User: The target is an ACB domain-containing protein, and the binder is a nanobody, each numbered sequentially along its chain.

Target: MSEAFNKAAEDVKVLKSTPSNEELLELYGLFKQATVGDVNTDRPGMFDLKGKSKWDSWKGREGLSKADAEAKYIETANGLIAKYGKA

Starting nanobody: DVQLVESGGGLVNPGGSLRLSCAASGRISSVAQTGWFRQAPGKEREFVVAIAGNGDTYDAVSLEGRFTISRDNAKNTVYLQINSLRPEDTAVYYCASASLLSPYGEMDEDEVDYWGQGTLVTVSS

This is the structural model for those sequences.
């Protein structure tokens, strides 16, 4: 992973306020696509609604190259850093 | 490069309380969340509670608020307070850390980068 990716990932850990679940789901899906690639697990089943949402976010980025997902992650993370500020 | 060491497990009576500790060392600046999982005999390991870098805490809904996480930054230690203990709380409790800030605050096992060795909590009848 690039220095820019690593910096962005570290910076979103120290935001002054916690982003919304929708914002965190987007980061999650992009992070998984950038680090693992296409979804490689089955969609979670019965009683795991939050796991389904996480999986669906990752699945929604299926087909993006790791490099493209990395670039989108950096852009998204930097947007959140600007919005919420670092602590 | 993060090491997690749990302590505080043991035998307790139903209705009692217990505090577990998880001391972290190594590259702790890389940690986005620290939390606790547990594995009862014959069951899959399940999420219990987590604390994020900004101090927000998240617990599994099924635990009805009986489990409270806290952090002492000076000691790089995370605590799990377990109240109103029941026999079904008998499990090995694992400290876990992740570099990914998880949506909803709950951690999945595949998001965990580092595990502790586990500490056994036994609730007698």
């Amino acid at each position: 992973m690039s220095e820019a990716f690593n910096k962005a990932a570290e910076d979103v850990k120290v935001l002054k306020s916690t982003p919304s679940n929708e914002e965190l789901l987007e980061l999650y899906g992009l992070f998984k696509q950038a680090t693992v690639g296409d979804v490689n697990t089955d969609r979670p089943g019965m009683f795991d609604l939050k796991g389904k949402s996480k999986w669906d976010s990752w699945k929604g980025r299926e087909g993006l190259s790791k490099a493209d997902a990395e670039a989108k992650y950096i852009e998204t993370a930097n947007g959140l850093i600007a919005k919420y500020g670092k602590a | 490069d993060v090491q997690l060491v749990e302590s505080g497990g043991g035998l307790v009576n139903p209705g009692g309380s217990l505090r577990l500790s998880c001391a972290a060392s190594g590259r702790i600046s890389s940690v986005a969340q620290t939390g606790w999982f547990r594995q009862a005999p014959g069951k899959e390991r399940e999420f219990v509670v987590a604390i994020a870098g900004n101090g927000d805490t998240y617990d599994a809904v099924s635990l009805e608020g009986r489990f409270t996480i806290s952090r002492d930054n000076a000691k790089n230690t995370v605590y799990l307070q377990i109240n109103s203990l029941r026999p079904e709380d008998t499990a090995v409790y694992y400290c876990a850390s992740a570099s990914l800030l998880s949506p909803y605050g709950e951690m999945d096992e595949d998001e965990v980068d580092y595990w502790g060795q586990g500490t056994l909590v036994t609730v007698s009848s």

No binder here has been made or tested, so every structure and outcome is a prediction.

What does D56->Q/S99->W, in CDR2 and CDR3, do?

Reply: It is level with the start by the score, so the start remains the template. Q56 gives up D56's hydrogen bond to the target's T18. Serine 99 only grazes the target's K13, and the much larger tryptophan does little more, brushing E10 and K13.

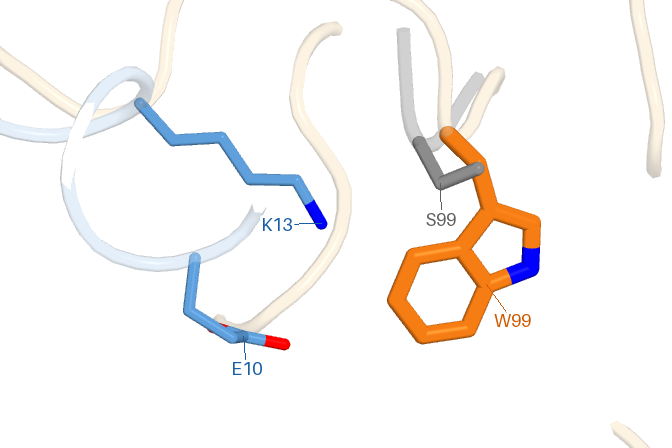
S99->W beside target E10 and K13, with the old side chain gray, the new one orange and target residues blue. The close-ups each come from a single predicted structure, whose polar contacts are dashed; a bond that most other predictions lack is treated as absent in the text.

User: What about G53->E in CDR2 with L100->I/L101->I/E106->D in CDR3?

Reply: This step is far superior by the score and becomes the template. E53 rests against the target's K13, which glycine hardly reached. I100 keeps leucine's contacts with target Y28 and F31 and adds K32, while I101 trades L24 for V12 and K13. The shorter acid at 106 moves its salt bridge from target K50 to K54.

Elsewhere, the binder's V31 gains a backbone hydrogen bond to target K13 and E111 bonds to Y28, while binder Y104 swaps L25 for K54. Closer engagement of the two lysines plausibly helps, though no single substitution can be credited from this step.

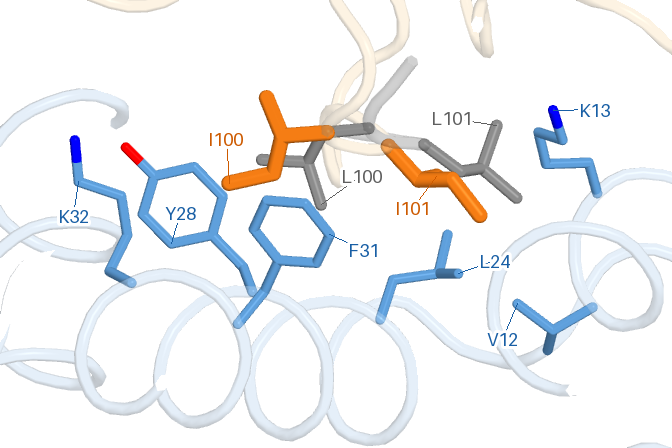
L100->I/L101->I among target V12, K13, L24, Y28, F31 and K32.

User: How does S30->D in CDR1 fare?

Reply: The score rates it superior, and it joins the template. A faint contact with the target's K13 becomes a backbone hydrogen bond, and the binder's Y104 regains target L25. An acid near a lysine may be favorable, although no salt bridge appears.

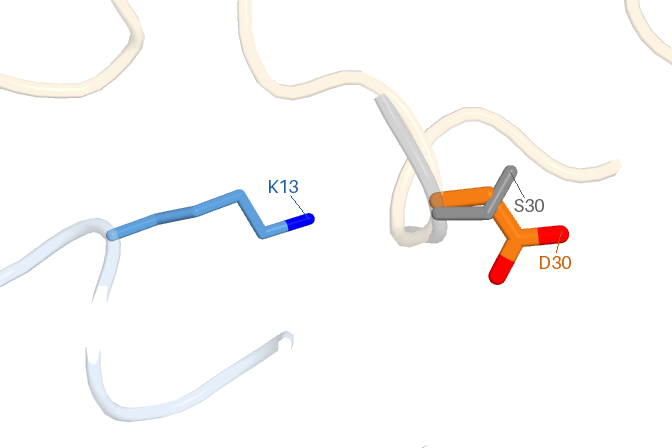
S30->D next to target K13.

User: And V31->I/A32->L/S99->R/D108->R, across CDR1 and CDR3?

Reply: That is far inferior by the score, and the template stands. I31 loses the backbone bond to the target's K13, although L32 still lies against that lysine. R99 settles on target F31, and R108 replaces the salt bridge to K54 with one to D48. The binder's I100 and I101 lose target K32 and K13, respectively. New bonds to target E10 and T18 apparently cannot offset the weaker hold on the lysines.

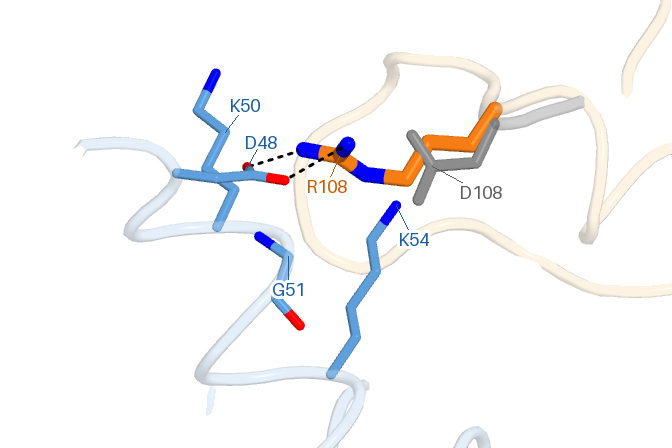
D108->R near target D48, K50, G51 and K54.

User: What happens with S29->N/S102->R/Y104->R/D106->V, in the same two loops?

Reply: The variant comes out far inferior by the score and is dropped. The pose shifts, and N29 loses serine's backbone bond to the target's K13. R102 puts a positive charge near that same lysine. Y104 covered target N21, L25, K50, S53 and K54, whereas arginine makes only glancing contacts. V106 bonds to target K54 through the backbone but cannot form the salt bridge. Adding positive charge and removing an acid probably suits this lysine-rich surface poorly.

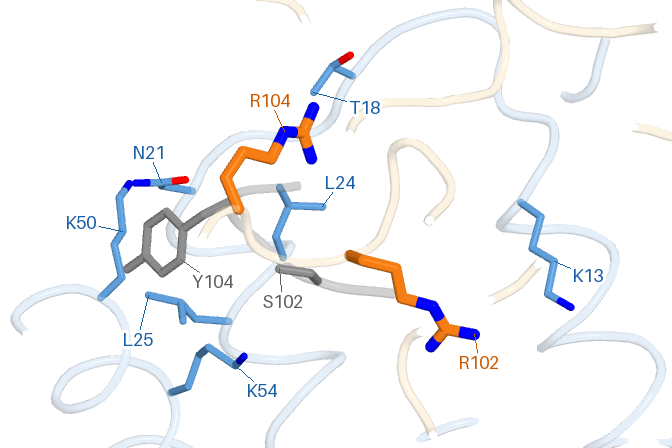
Y104->R/S102->R with target K13, T18, N21, L24, L25, K50 and K54.

User: What does Y58->I do in CDR2?

Reply: By the score it is inferior, so tyrosine stays. Y58 forms a hydrogen bond with the target's K50. Isoleucine is shorter, has no hydroxyl and makes no lasting contact, which likely explains the decline.

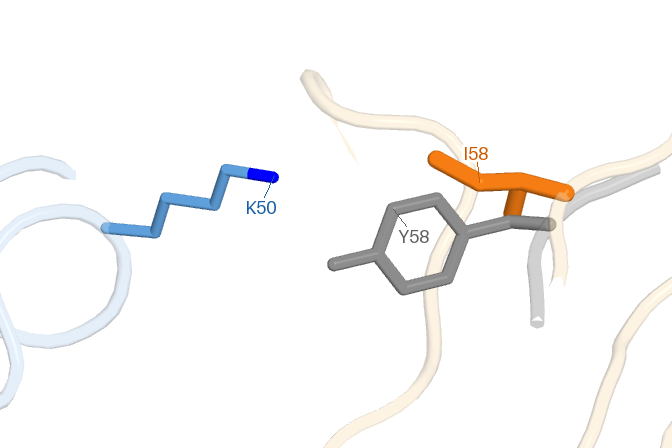
Y58->I beside target K50.

User: How about D106->E, restoring the original CDR3 residue?

Reply: It proves far inferior by the score, and aspartate is kept. The salt bridge returns from the target's K54 to K50. The binder's Y104 gains a backbone bond to target N21, but V31 loses its bond to K13, I100 loses K32 and I101 loses V12. Since the charge is unchanged, length seems to matter: one extra methylene undoes several contacts that arrived with D106.

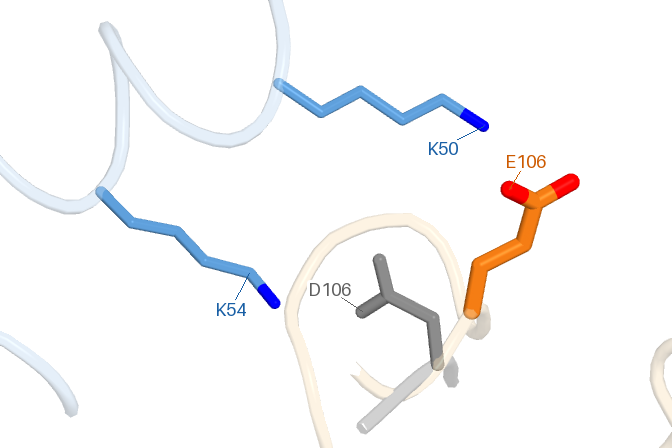
D106->E with target K50 and K54.

User: And S99->P in CDR3?

Reply: Proline is far inferior by the score and is not adopted. It lies more firmly against the target's F31 than serine does, and hydrogen bonds to target T18 and N21 appear. However, the binder's I100, I101 and Y104 lose target K32, V12 and K54, respectively. The ring's restriction of the backbone may misplace the residues that follow it.

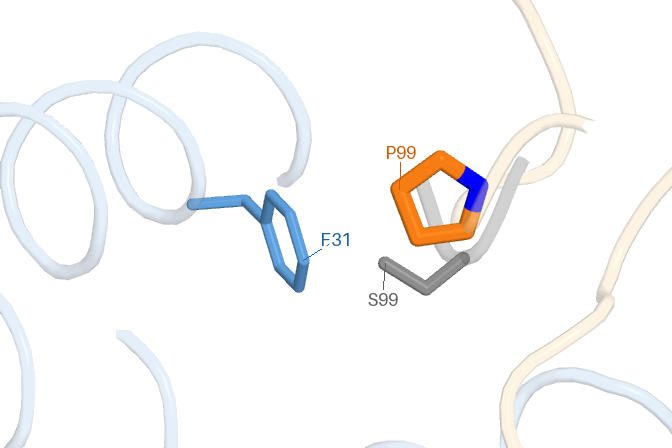
S99->P next to target F31.

User: What about S102->P, further along that loop?

Reply: The score marks it far inferior, leaving the template unchanged. Both residues merely skim the target's K54, with proline also brushing L24, so the effect looks indirect. The binder's V31 and E53 lose their hold on target K13, and I100 loses K32. Gains at target T18 and L24 do not seem to compensate.

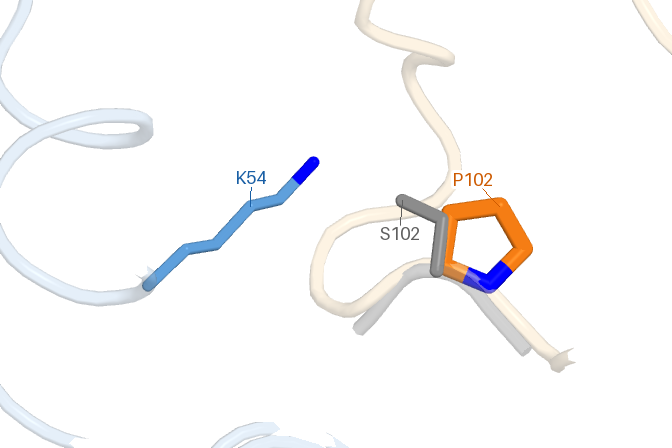
S102->P near target K54.

User: What comes of S29->T/I100->V/P103->T/Y104->Q, in CDR1 and CDR3?

Reply: This set is far inferior by the score and is discarded. No reliable binding arrangement is predicted, so the new contacts are unknown. In the template, I100, P103 and Y104 together cover much of the site, including the target's L24, L25, Y28 and F31. Smaller or more polar replacements plausibly remove too much nonpolar surface.

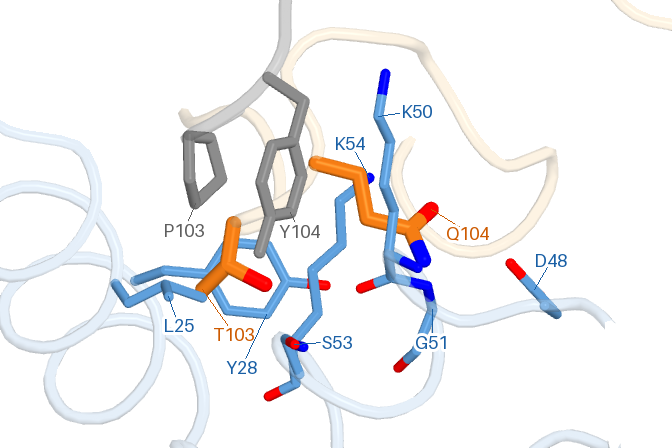
P103->T/Y104->Q laid onto the template's pose, with target L25, Y28, D48, K50, G51, S53 and K54.

User: And E53->W in CDR2 with P103->Y in CDR3?

Reply: The pair is far inferior by the score, so neither is kept. The model cannot place this variant with confidence. The template's E53 lies against the target's K13, and its compact P103 nestles among L24, L25, Y28 and K54. Large aromatics may crowd either spot, but their effects cannot be separated.

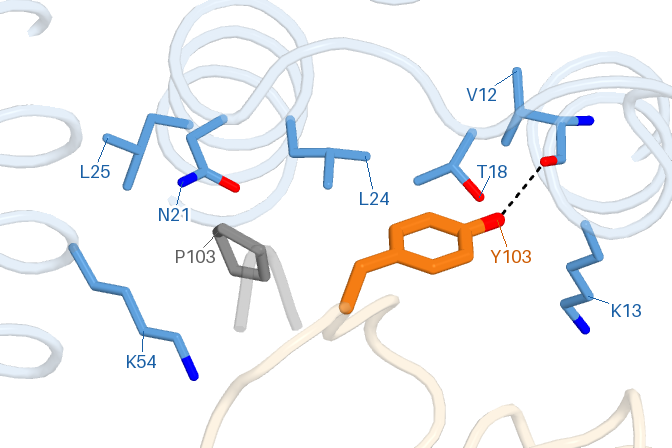
P103->Y with target V12, K13, T18, N21, L24, L25 and K54.

User: How does I101->V/Y104->F in CDR3 compare?

Reply: It is far inferior to the template by the score and is set aside. The nanobody adopts a different pose. Where I101 sat against the target's V12 and K13, valine only brushes A9, K13 and F31. F104 keeps target L25, K50 and K54 and adds L24 and Y28, but loses N21 and the hydrogen bond to S53. The missing methyl group, the missing hydroxyl or both could be responsible.

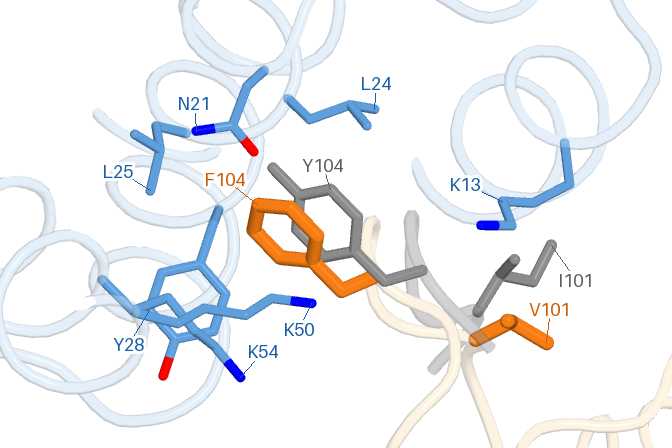
Y104->F/I101->V, with the old binder laid onto the new pose, near target K13, N21, L24, L25, Y28, K50 and K54.

User: What about S29->Y in CDR1 and N54->D in CDR2?

Reply: Together they are far inferior by the score, and the template holds. The binder's D54 gains a hydrogen bond to the target's T18. Y29, however, loses serine's backbone bond to target K13 and sits only loosely by E10 and K13. This trade may be unfavorable, though neither substitution is isolated.

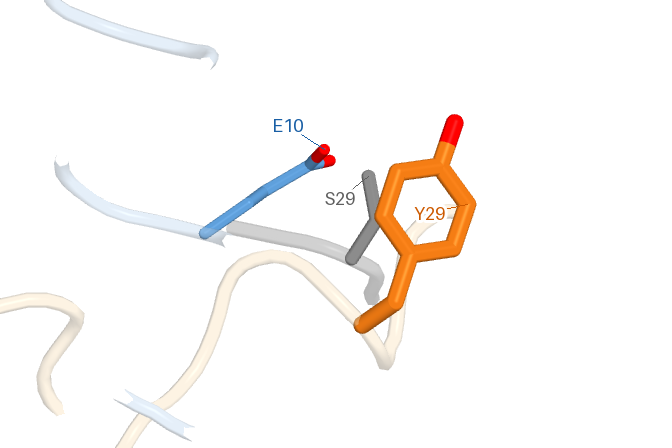
S29->Y beside target E10.

User: And S29->A on its own?

Reply: Alanine is inferior by the score, so serine remains. The backbone bond to the target's K13 survives, and the contacts therefore do not explain the drop. Serine's hydroxyl may have a role with the nearby target E10.

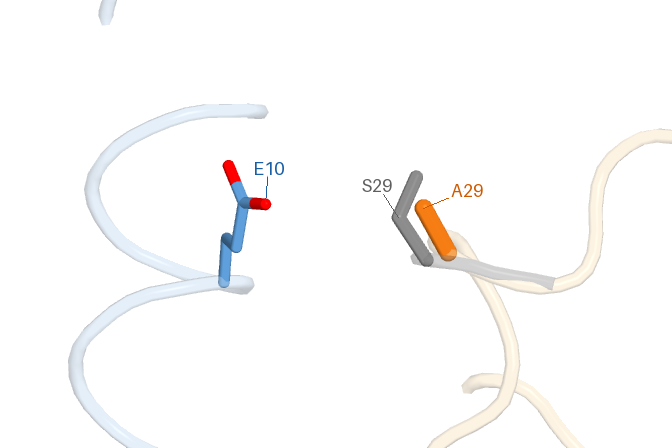
S29->A beside target E10.

User: What does S29->W/D56->E/S102->A/D106->K do, across all three CDRs?

Reply: The result is far inferior by the score and is not carried forward. No trustworthy pose emerges. In the template, S29 bonds to the target's K13 and D106 pairs with K54, while D56 and S102 make only light contact. Reversing the charge at 106 could repel target K54, but the other substitutions may contribute.

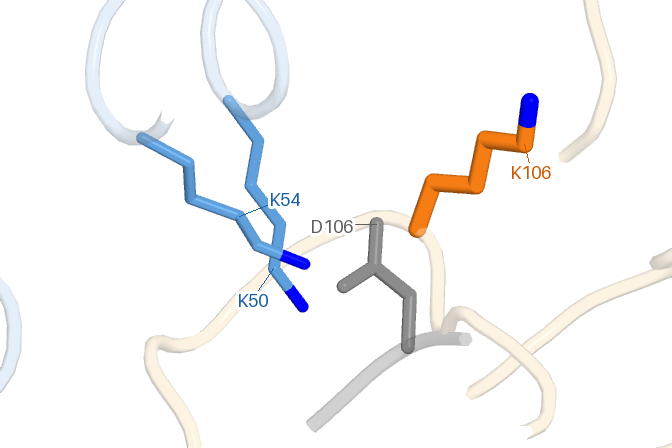
D106->K near target K50 and K54.

User: How about D30->S in CDR1 with E111->D in CDR3?

Reply: This pair is superior by the score and becomes the template. D111 keeps glutamate's hydrogen bond and close contact with the target's Y28, but shifts its salt bridge from K54 to K32. S30 gives up the backbone bond to target K13, and the binder's Y104 loses L25.

With serine restored, the design differs from the second step's only by E111->D, so that substitution appears to bring the gain. The binder's D106 and D108 already serve target K54, which may make K32 the more useful partner.

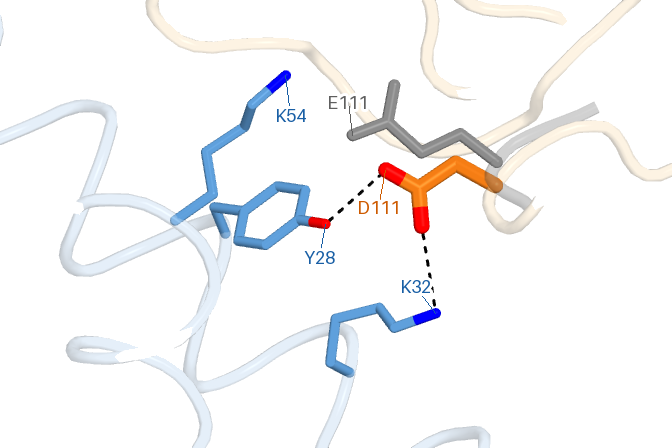
E111->D with target Y28, K32 and K54.

User: And I101->P in CDR3?

Reply: By the score it is far inferior, so isoleucine stays. I101 fits against the target's V12 and K13, whereas proline reaches neither and only grazes Y28. Its ring probably lacks the reach and may also bend the loop.

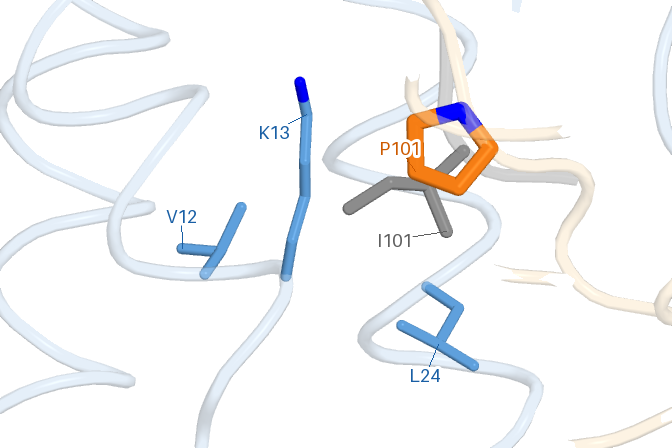
I101->P near target V12, K13 and L24.

User: What about S102->V next door?

Reply: Valine is far inferior by the score and is left out. Like serine, it hardly contacts the target's K54, but its neighbors rearrange. The binder's I101 and Y104 pick up target L24 and N21, while Y104 and D106 both lose K54 and D111 lies less closely against Y28. As with proline, a more restrictive residue here may distort the loop.

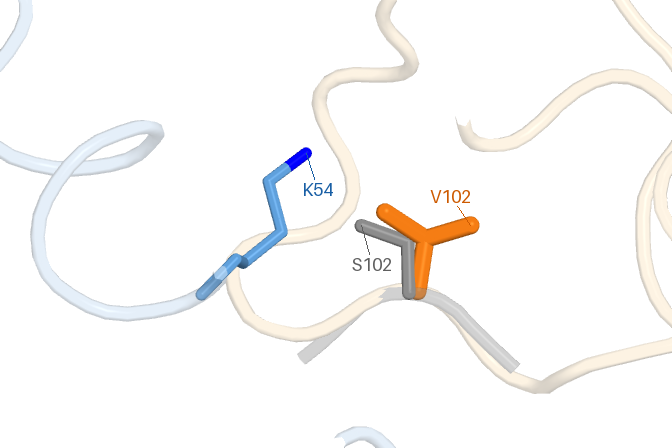
S102->V near target K54.

User: How does Y58->W in CDR2 with I100->L in CDR3 fare?

Reply: The score puts it far inferior, and the template is retained. W58 loses the hydrogen bond to the target's K50, as isoleucine did. L100 keeps target Y28 and F31 but loses K32, suggesting that the branch position matters. New contacts with target T18, N21 and K54 seem insufficient, though the decline cannot be assigned to either substitution alone.

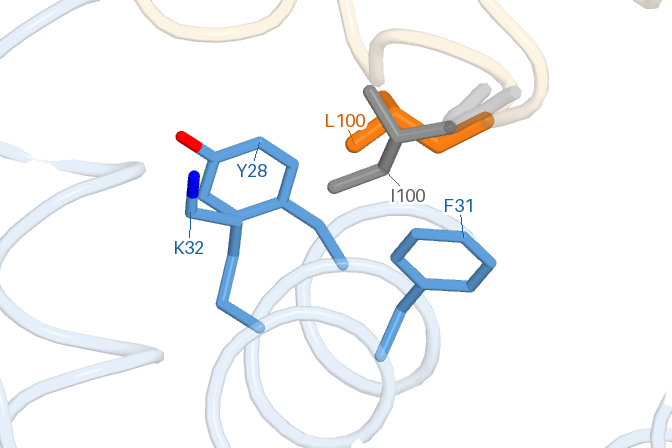
I100->L with target Y28, F31 and K32.

User: Which design is best overall?

Reply: The current template, carrying G53->E/L100->I/L101->I/E106->D/E111->D, is far superior to the start by the score, and its interface is predicted with confidence.

Final nanobody: DVQLVESGGGLVNPGGSLRLSCAASGRISSVAQTGWFRQAPGKEREFVVAIAENGDTYDAVSLEGRFTISRDNAKNTVYLQINSLRPEDTAVYYCASASIISPYGDMDEDDVDYWGQGTLVTVSS

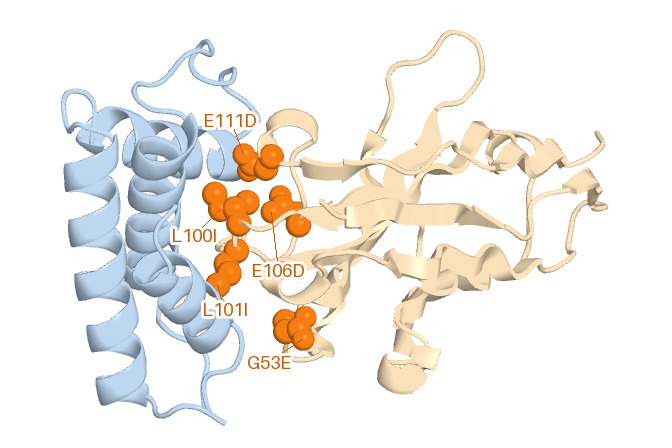
The whole final complex, with the target pale blue, the binder pale orange and side chains that differ from the start as orange spheres.

User: What does this target want from a binder?

Reply: The predictions favor a closely fitted nonpolar CDR3 core with short acids facing the target's lysines. In that core, the binder's I100 covers target Y28, F31 and K32, and I101 meets V12 and K13. Compact P103 sits among target L24, L25, Y28 and K54, and aromatic Y104 lies against K50 and K54. Aspartates at binder 106 and 108 pair with target K54, and one at 111 engages K32 and Y28.

The other loops hold the target's K13 through backbone bonds from binder S29 and V31 and contacts from A32 and E53. S29 also bonds to target E10, and the binder's Y58 to K50, so both positions appear to favor their hydroxyl-bearing residues.

The predictions disfavor proline at binder 99, 101 or 102, valine at 102 and the longer acid at 106. With less certainty, because the substitutions came in groups, they also argue against added positive charge, bulky CDR1 residues and replacing P103 or Y104. Extra bonds to the target's T18 or N21 never make up for a loosened hold on K13, K32 or K54 in these models.